A helical minibinder against a Xanthomonadaceae XVIPCD protein

A phenylalanine stands on a β-strand of the target, an X-Tfes XVIPCD domain-containing protein from Xanthomonadaceae, sharing a hydrophobic patch with a methionine and a valine between largely polar loops. The binder facing it has 78 residues. All the structures and binding outcomes here come from computation, and none has been measured.

The target sequence is: MAVHPQPHDPLHQQAEDAIRRLEQGLGREYDDNSARLAASSAYLAKENGLSRIDHVVLSENTKSVRQGENVFVVEGALNDPAHKMAHMKTSDAIAQPVEQSLAQLQALGETRRQQQSQQQEQQREQSIAPQHRMV

The starting binder is: QKRPISRDEVLDLVKKYWGKNPNEKAFLNLYLSLTAILDDKKLSDDDKRQIVADFKDDAKAKSKDVQELMDEVDKLVN

In silico complex, binder last:
């Protein structure tokens, strides 16, 4: 199994840190499923426009939702209704190998940088255009 | 027959009540759970309405504000 290079995206480390806290709160050790969850959570956060991961939480048990059926990645305070959040099924998050999720995270970051460069070029070209009033 | 459920209207209701009581854990849990249900592409709107009814039943054991929120959400989706 190829070892993925240490990622440069801070979302992955933030996801690992948040999930270590989650596992400690559940009385569980950080294992292979935790690592899969962390990599998937980092990709989920980036895909949904989060700049950081402050918390990872699982759904609580209700009549309609089993405990831990959904995972939520949160930017901001949990008790702040303005926090940014993204979610997915926990089963989907742990179904994918870490390397695949990190490759997707890397690819998404590269696409975002290319889009930002193209937008900056378009903005620079528009600012060069003669739009001055004829005064 | 029924109007489609508006994700944003439901979640705005939750945020309205949550903003009044930001430390009440039930609002966080409802916000997260309702978001996941509303975004679930495998659920029909009728499925979502049934789950809202179940959440309303669960709310009977919660504060009056949580009960009021779920009453309004139930009316909104029906």
């Amino acid at each position: 199994m190829a070892v993925h290079p240490q990622p440069h995206d801070p979302l992955h480390q933030q996801a690992e840190d948040a999930i270590r806290r989650l596992e400690q709160g559940l009385g569980r050790e950080y294992d292979d499923n935790s690592a899969r969850l962390a990599a998937s959570s980092a990709y989920l956060a980036k895909e949904n426009g989060l700049s950081r991961i402050d918390h990872v939480v699982l759904s609580e048990n209700t009549k309609s939702v089993r405990q831990g059926e959904n995972v939520f990645v949160v930017e901001g305070a949990l008790n702040d209704p303005a926090h940014k959040m993204a979610h997915m099924k926990t089963s989907d998050a742990i179904a994918q190998p870490v390397e695949q999720s990190l490759a997707q995270l890397q690819a998404l970051g590269e696409t975002r940088r290319q889009q930002q460069s193209q937008q900056q070029e378009q903005q620079r070209e528009q600012s060069i255009a003669p739009q001055h009033r004829m005064v | 027959q029924k109007r489609p459920i508006s994700r944003d209207e439901v979640l705005d209701l939750v945020k309205k009540y949550w903003g009044k009581n930001p430390n009440e854990k039930a609002f966080l849990n409802l916000y997260l759970s309702l978001t996941a249900i509303l975004d679930d592409k495998k659920l029909s709107d009728d499925d979502k309405r049934q789950i809202v009814a179940d959440f309303k039943d669960d709310a009977k054991a919660k504060s009056k504000d949580v009960q009021e929120l779920m009453d309004e959400v139930d009316k909104l989706v029906n």

The binder's second helix lies across the patch. Its Leu32 and Ala36 rest on that phenylalanine, Phe72, its Tyr31 and Thr35 meet target Met85, and its Asp39 reaches target His87. On one flank, Trp18 from the first helix sits against the target loop from Asn79 to His83. On the other, the third helix follows the target loop from Thr62 to Val65. Each variant is made from the best design so far, which I call the baseline.

We begin with asparagine 23 to glycine and aspartate 39 to asparagine. Asn23, in a binder loop, only grazes target Asn79, while Asp39 lies against His87 and hydrogen bonds to it. Predicted affinity falls far below the baseline, and the binder cannot be placed reliably. Either the lost charge or a more flexible loop could be responsible.

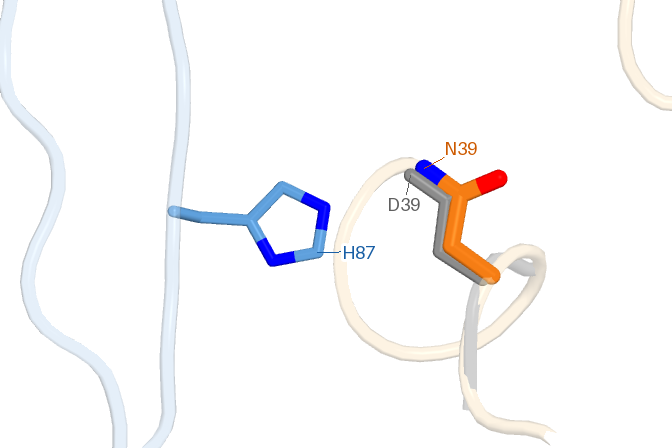
Aspartate 39 to asparagine is overlaid on the earlier pose beside target His87, with the old side chain gray, the new one orange and the target's residues blue. Dashes in these pictures mark polar contacts in a single prediction; the text follows the consensus of the predictions, so the two can differ.

Next, aspartate 39 to leucine comes with aspartate 58 to glutamate, at a third-helix position that just brushes target Thr62 and Lys63. The computed effect on binding is strongly negative, and no dependable complex emerges. Leucine cannot hydrogen bond to His87, which makes it my main suspect.

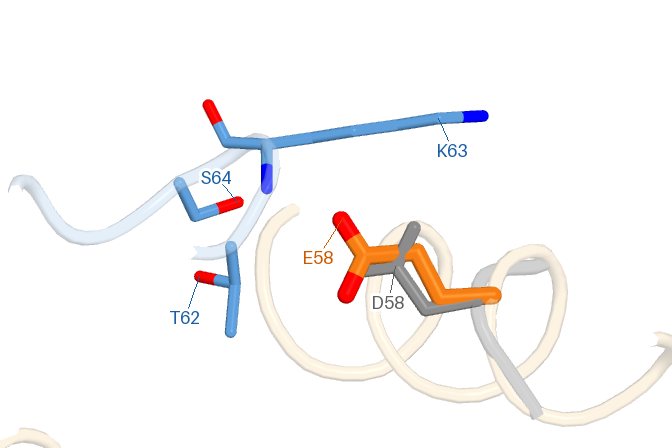
Aspartate 58 to glutamate is overlaid on the earlier pose near target Thr62, Lys63 and Ser64.

Aspartate 39 to leucine is then paired with leucine 28 to lysine, replacing a second-helix side chain that rests on target Leu78. When these enter the baseline, predicted binding declines steeply, again without a trustworthy pose. Besides forfeiting the His87 bond, the variant would put a charge against a hydrophobic partner.

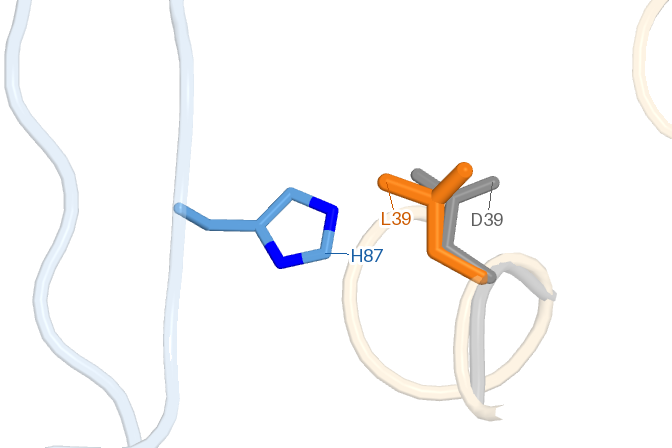
Aspartate 39 to leucine is overlaid on the earlier pose beside target His87.

Now take leucine 32 to phenylalanine with glutamine 50 to lysine. Leu32 touches target Phe72 and Met85, and Gln50, on the third helix, has no lasting partner on the target. Versus the baseline, this variant is predicted to bind far better, and both mutations are carried forward. The ring keeps leucine's partners and adds target Val57, Val74, Leu78 and His83, although binder Ala36 leaves target Asn70. Lys50 stays free of the target, so better coverage of the patch is plausible, but the two mutations are not separated.

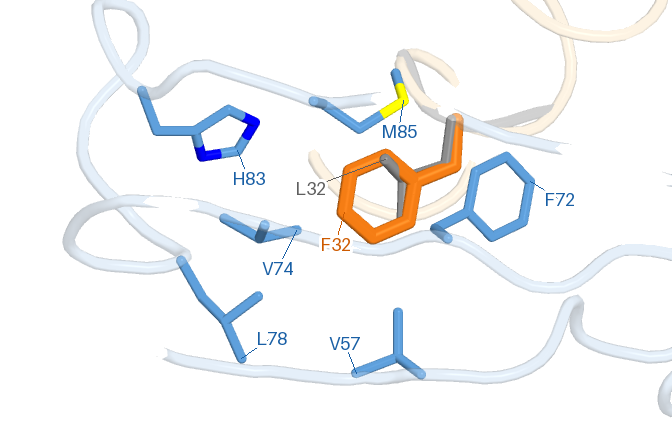
Leucine 32 to phenylalanine is shown among target Val57, Phe72, Val74, Leu78, His83 and Met85.

Tryptophan 18 to tyrosine and phenylalanine 32 to methionine replace both that ring and the indole, which now lies on target Asn79 and Pro81. Swapped into the baseline, they severely impair modelled binding. Tyr18 hydrogen bonds to the backbone of target Leu78, but Met32 reaches only Val57, Phe72 and Met85. Binder Thr35 and Ala36 also come off Met85 and Phe72, suggesting that the helix sits less snugly.

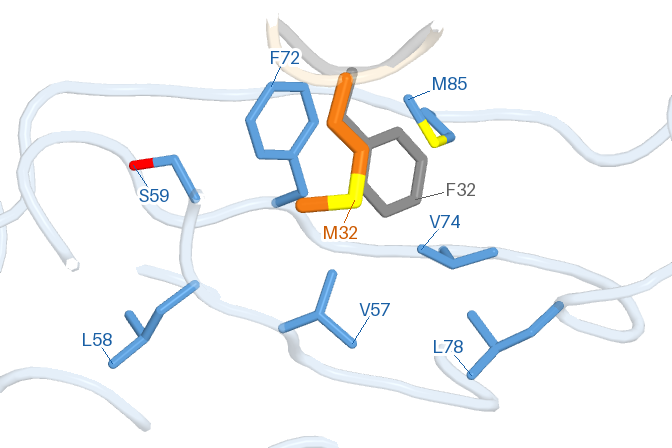
Phenylalanine 32 to methionine is shown with target Val57, Phe72, Val74, Leu78 and Met85.

Phenylalanine 32 to glutamine, with aspartate 58 to glutamate, also gives up the ring's broad contacts. In this baseline Asp58 hydrogen bonds to the backbone of target Lys63. Predicted affinity increases, and this becomes the baseline. Gln32 touches only Phe72, Glu58 keeps the backbone bond, and binder Trp18 regains target His83. The contacts do not really explain the gain. Glutamate's extra reach might ease the fit, but neither mutation can be credited alone.

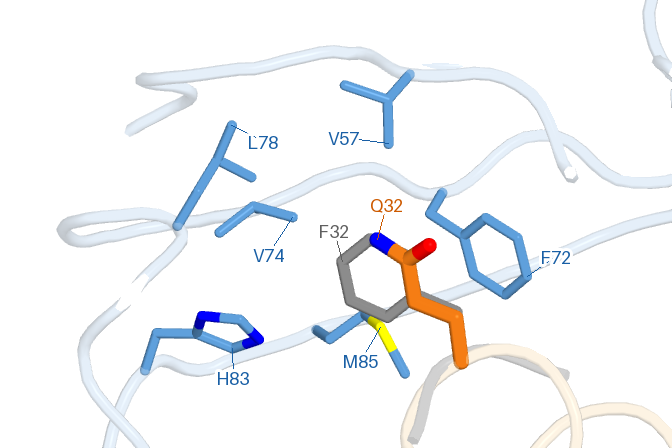
Phenylalanine 32 to glutamine is shown among target Val57, Phe72, Val74, Leu78, His83 and Met85.

Aspartate 74 to glutamate changes a residue on the binder's fourth helix with no persistent target contact. The predicted effect is essentially neutral, and the baseline stays. Glu74 finds no partner either and keeps the same charge, so the target probably sees little difference.

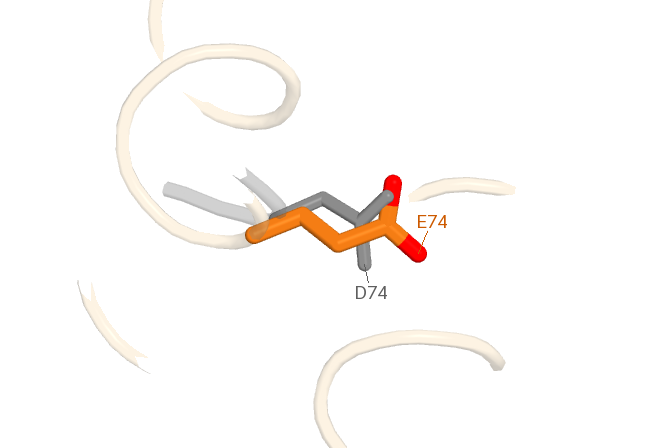
Aspartate 74 to glutamate is shown with no target residue near enough to draw.

Another variant combines tryptophan 18 to phenylalanine with glutamine 32 to leucine. Trp18 spans target Asn79, Asp80, Pro81 and His83, and Gln32 leans on Phe72. With these introduced, computed binding declines sharply. The smaller ring retains only Asn79 and Pro81, and although Leu32 adds Met85, binder Ala36 loses Phe72. Thinner coverage of the loop and a shifted helix may both contribute.

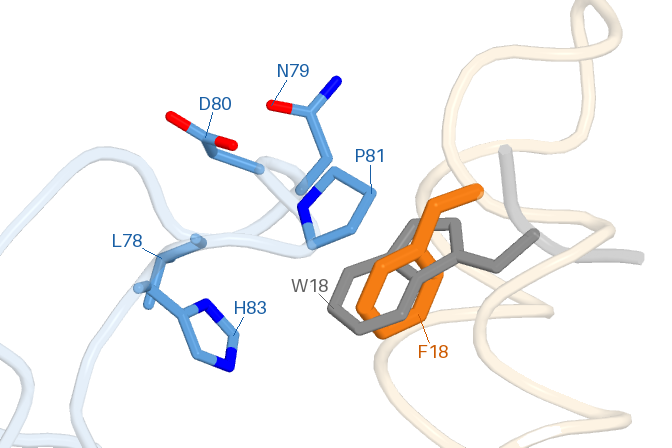
Tryptophan 18 to phenylalanine is shown against target Leu78, Asn79, Asp80, Pro81 and His83.

Tyrosine 31 to proline replaces a second-helix residue lying against target Met85. The variant is expected to bind far worse than the baseline, and its placement is uncertain. Proline lacks the amide hydrogen that a helix needs, so it probably distorts the main binding helix as well as removing the ring from Met85.

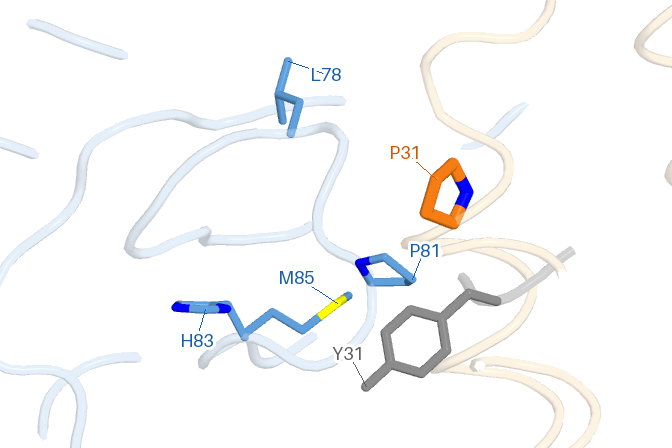
Tyrosine 31 to proline is shown near target Leu78, Pro81, His83 and Met85.

Aspartate 39 to threonine returns to the partner of His87, this time with phenylalanine 55 to leucine, whose ring touches target Thr62 from the third helix. Together they impair predicted binding. Thr39 still hydrogen bonds to His87 but no longer nestles against it, Leu55 scarcely reaches Thr62, and binder Ala36 loses Phe72. The surviving bond may be why this loss is milder than with the earlier replacements of Asp39, although the accompanying mutations differ.

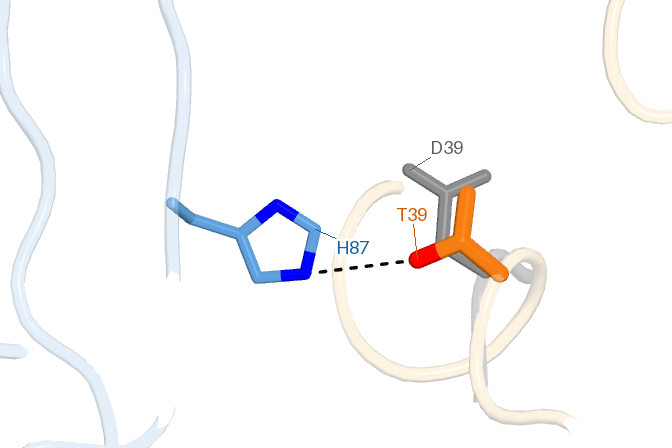
Aspartate 39 to threonine is shown beside target His87.

Glutamine 32 to isoleucine and alanine 36 to threonine alter two residues a helical turn apart, both on target Phe72. Modelled affinity drops far below the baseline, with no reliable pose to inspect. Both new side chains branch close to the backbone, which could crowd the helix where it approaches the sheet.

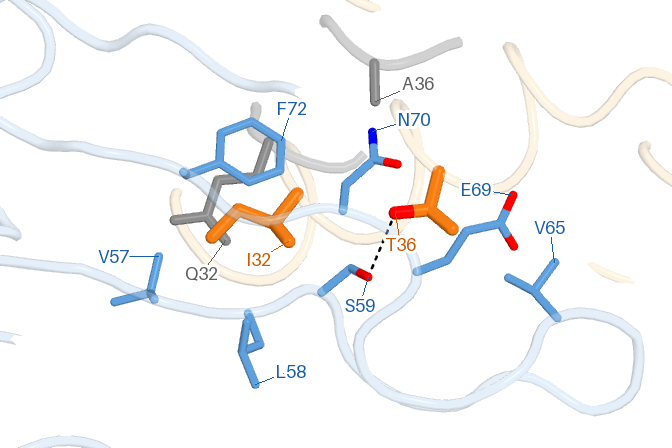
Glutamine 32 to isoleucine and alanine 36 to threonine are shown with target Val57, Val65, Asn70 and Phe72.

Alanine 36 to methionine changes the same Phe72 contact, alongside lysine 15 to isoleucine, at a first-helix position that skims target Pro81. The predicted effect is heavily negative, and the binder finds no convincing position. I suspect there is little room beyond alanine's methyl group, though losing Lys15 may matter too.

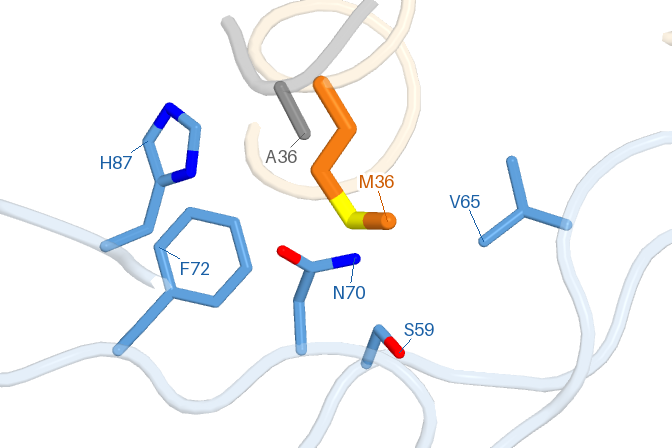
Alanine 36 to methionine is shown among target Ser59, Val65, Asn70, Phe72 and His87.

Tyrosine 31 to threonine and glutamine 32 to tryptophan change neighbors that touch target Met85 and Phe72, respectively. When they are introduced, predicted binding declines. Trp32 reaches everything Phe32 did, and binder Asn29 gains hydrogen bonds to the backbone of target Leu58 and Glu60. However, Thr31 loses hold of the target, Ala36 leaves Phe72, and binder Asn23 and Glu58 lose their bonds to Asn79 and Lys63. The gains at the center apparently fail to repay the losses around it.

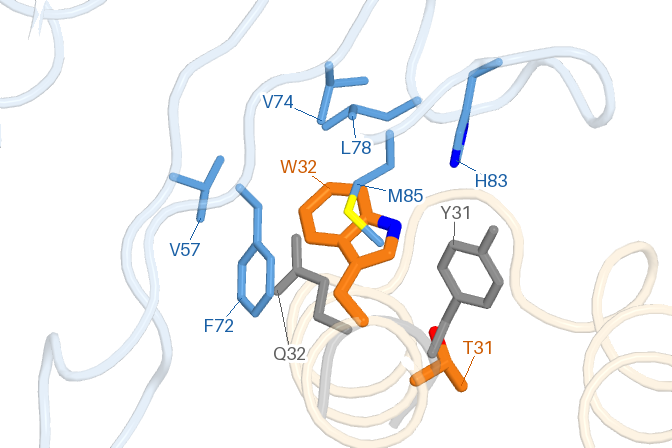
Glutamine 32 to tryptophan and tyrosine 31 to threonine are shown with target Val57, Phe72, Val74, Leu78, His83 and Met85.

Lysine 15 to phenylalanine comes alone, replacing that glancing contact with target Pro81. Swapped into the baseline, it greatly impairs computed binding and leaves no credible pose. So slight a contact does not explain this, though the lysine's charge or its preference for solvent may matter.

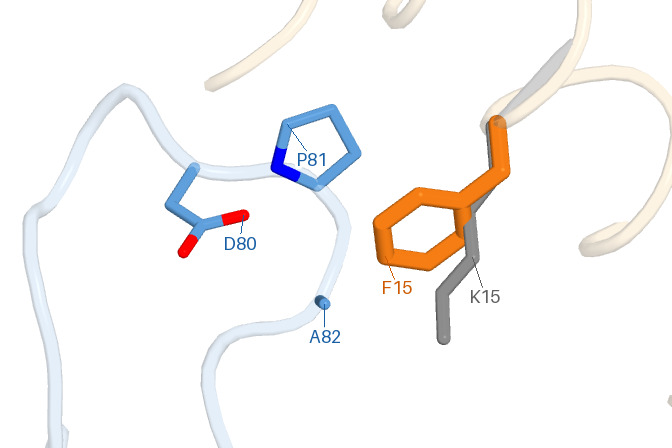
Lysine 15 to phenylalanine is overlaid on the earlier pose near target Asp80, Pro81 and Ala82.

Asparagine 29 to tyrosine is combined with glutamine 32 to methionine. On the second helix, Asn29 hydrogen bonds to target Glu60 while Gln32 meets Phe72. Predicted affinity decreases by a wide margin. Tyr29 touches Glu60 without the bond and Met32 adds Val57 and Met85, but binder Thr35 moves from Met85 to Phe72, Ala36 loses Phe72, and Trp18 loses Asp80. The new side chains seem to reseat the helix unfavorably.

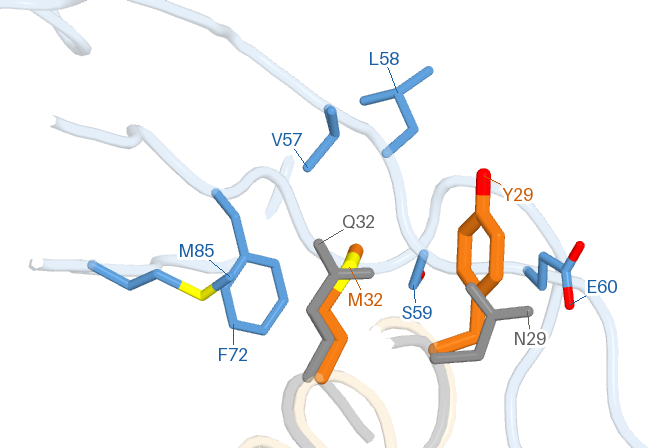
Glutamine 32 to methionine and asparagine 29 to tyrosine are shown with target Val57, Glu60, Phe72 and Met85.

Leucine 28 to tyrosine enlarges the side chain resting on target Leu78. Its modelled effect is strongly negative. Tyr28 keeps Leu78 and adds His83, yet binder Ala36 again parts from Phe72. The ring may prop the helix away from the sheet, opening a gap two turns along.

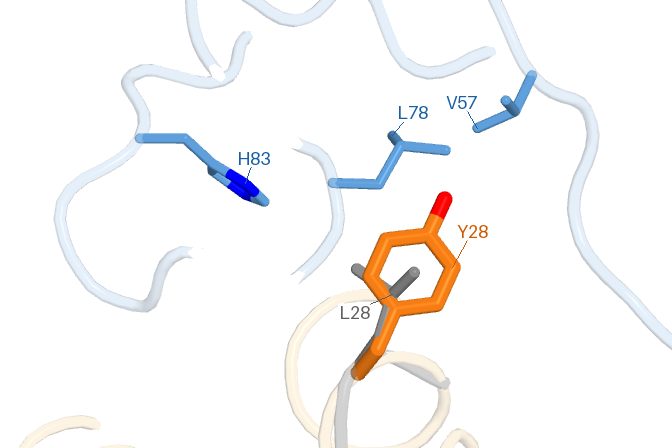
Leucine 28 to tyrosine is shown with target Val57, Leu78 and His83.

Tryptophan 18 to tyrosine now appears by itself, replacing the indole on target Asn79, Asp80, Pro81 and His83. Versus the baseline, it is predicted to bind worse. Tyr18 bonds to the backbone of target Leu78 and keeps Pro81 and His83, but gives up Asn79 and Asp80. Binder Pro22 picks up Asn79, and Gln32 picks up Met85. These additions seem a poor substitute for the indole's broad face.

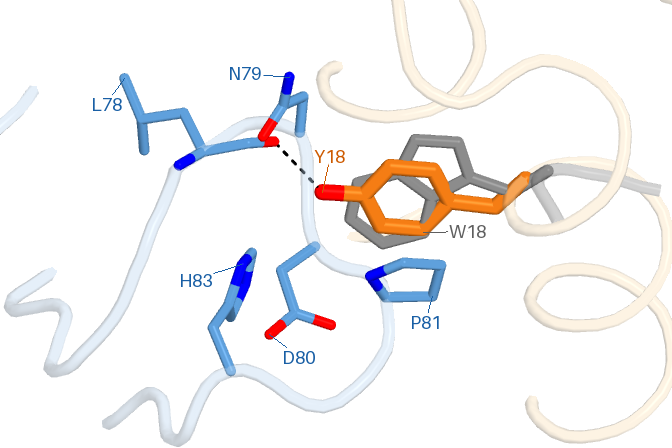
Tryptophan 18 to tyrosine is shown against target Leu78, Asn79, Asp80, Pro81 and His83.

Serine 33 to aspartate changes a second-helix residue that hardly reaches target Thr62. Placed in the baseline, it boosts predicted binding and is kept. Asp33 settles against target Val65, binder Phe55 regains Val65, and binder Lys25 forms a salt bridge with target Glu60. Since Asp33 makes no salt bridge to the target itself, the benefit is probably partly indirect, through a better fit along this loop.

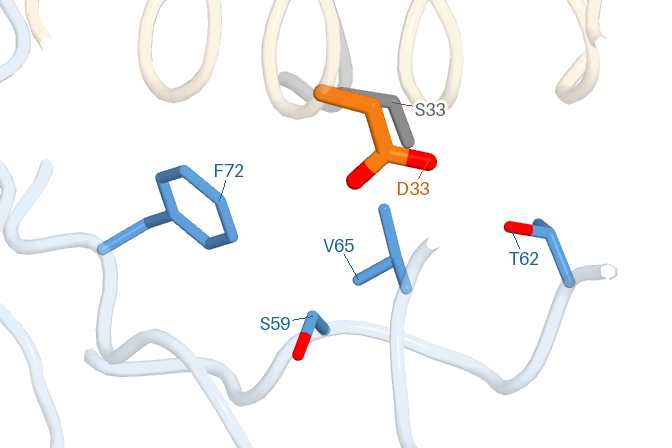
Serine 33 to aspartate is shown with target Ser59, Thr62, Val65 and Phe72.

That variant is the best overall, with a confidently modelled interface and far better predicted binding than the start. It carries leucine 32 to glutamine, serine 33 to aspartate, glutamine 50 to lysine and aspartate 58 to glutamate.

Its sequence is: QKRPISRDEVLDLVKKYWGKNPNEKAFLNLYQDLTAILDDKKLSDDDKRKIVADFKDEAKAKSKDVQELMDEVDKLVN

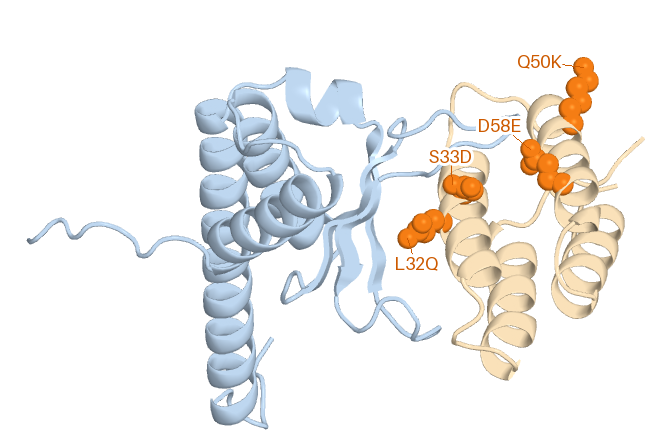
The whole final complex shows the target in pale blue and the binder in pale orange, with side chains that differ from the start as orange spheres.

Against this target, the predictions favor an unbroken helix lying close to the sheet, with binder Leu28 on Leu78, Tyr31 and Thr35 on Met85, and a small Ala36 on Phe72. Every variant seen to lose that alanine contact fares worse. At binder position 32, phenylalanine and glutamine each appear in an improved variant, but always with a second mutation, and wider contact there does not reliably mean better predicted binding.

Around that core, the predictions favor tryptophan at binder position 18 for the target's Pro81 loop, and aspartate at 39 to hydrogen bond with His87. The other target loop suits mostly polar partners, with binder Lys25 pairing with Glu60, Asp54 with Lys63 and Ser64, and Glu58 with the Lys63 backbone, while Asp33 and Phe55 lie against Val65. Single mutations in the binder argue against proline at 31, tyrosine at 18 or 28, and phenylalanine at 15. Paired mutations add a more tentative warning against enlarging Ala36 or giving up the carboxylate of Asp39.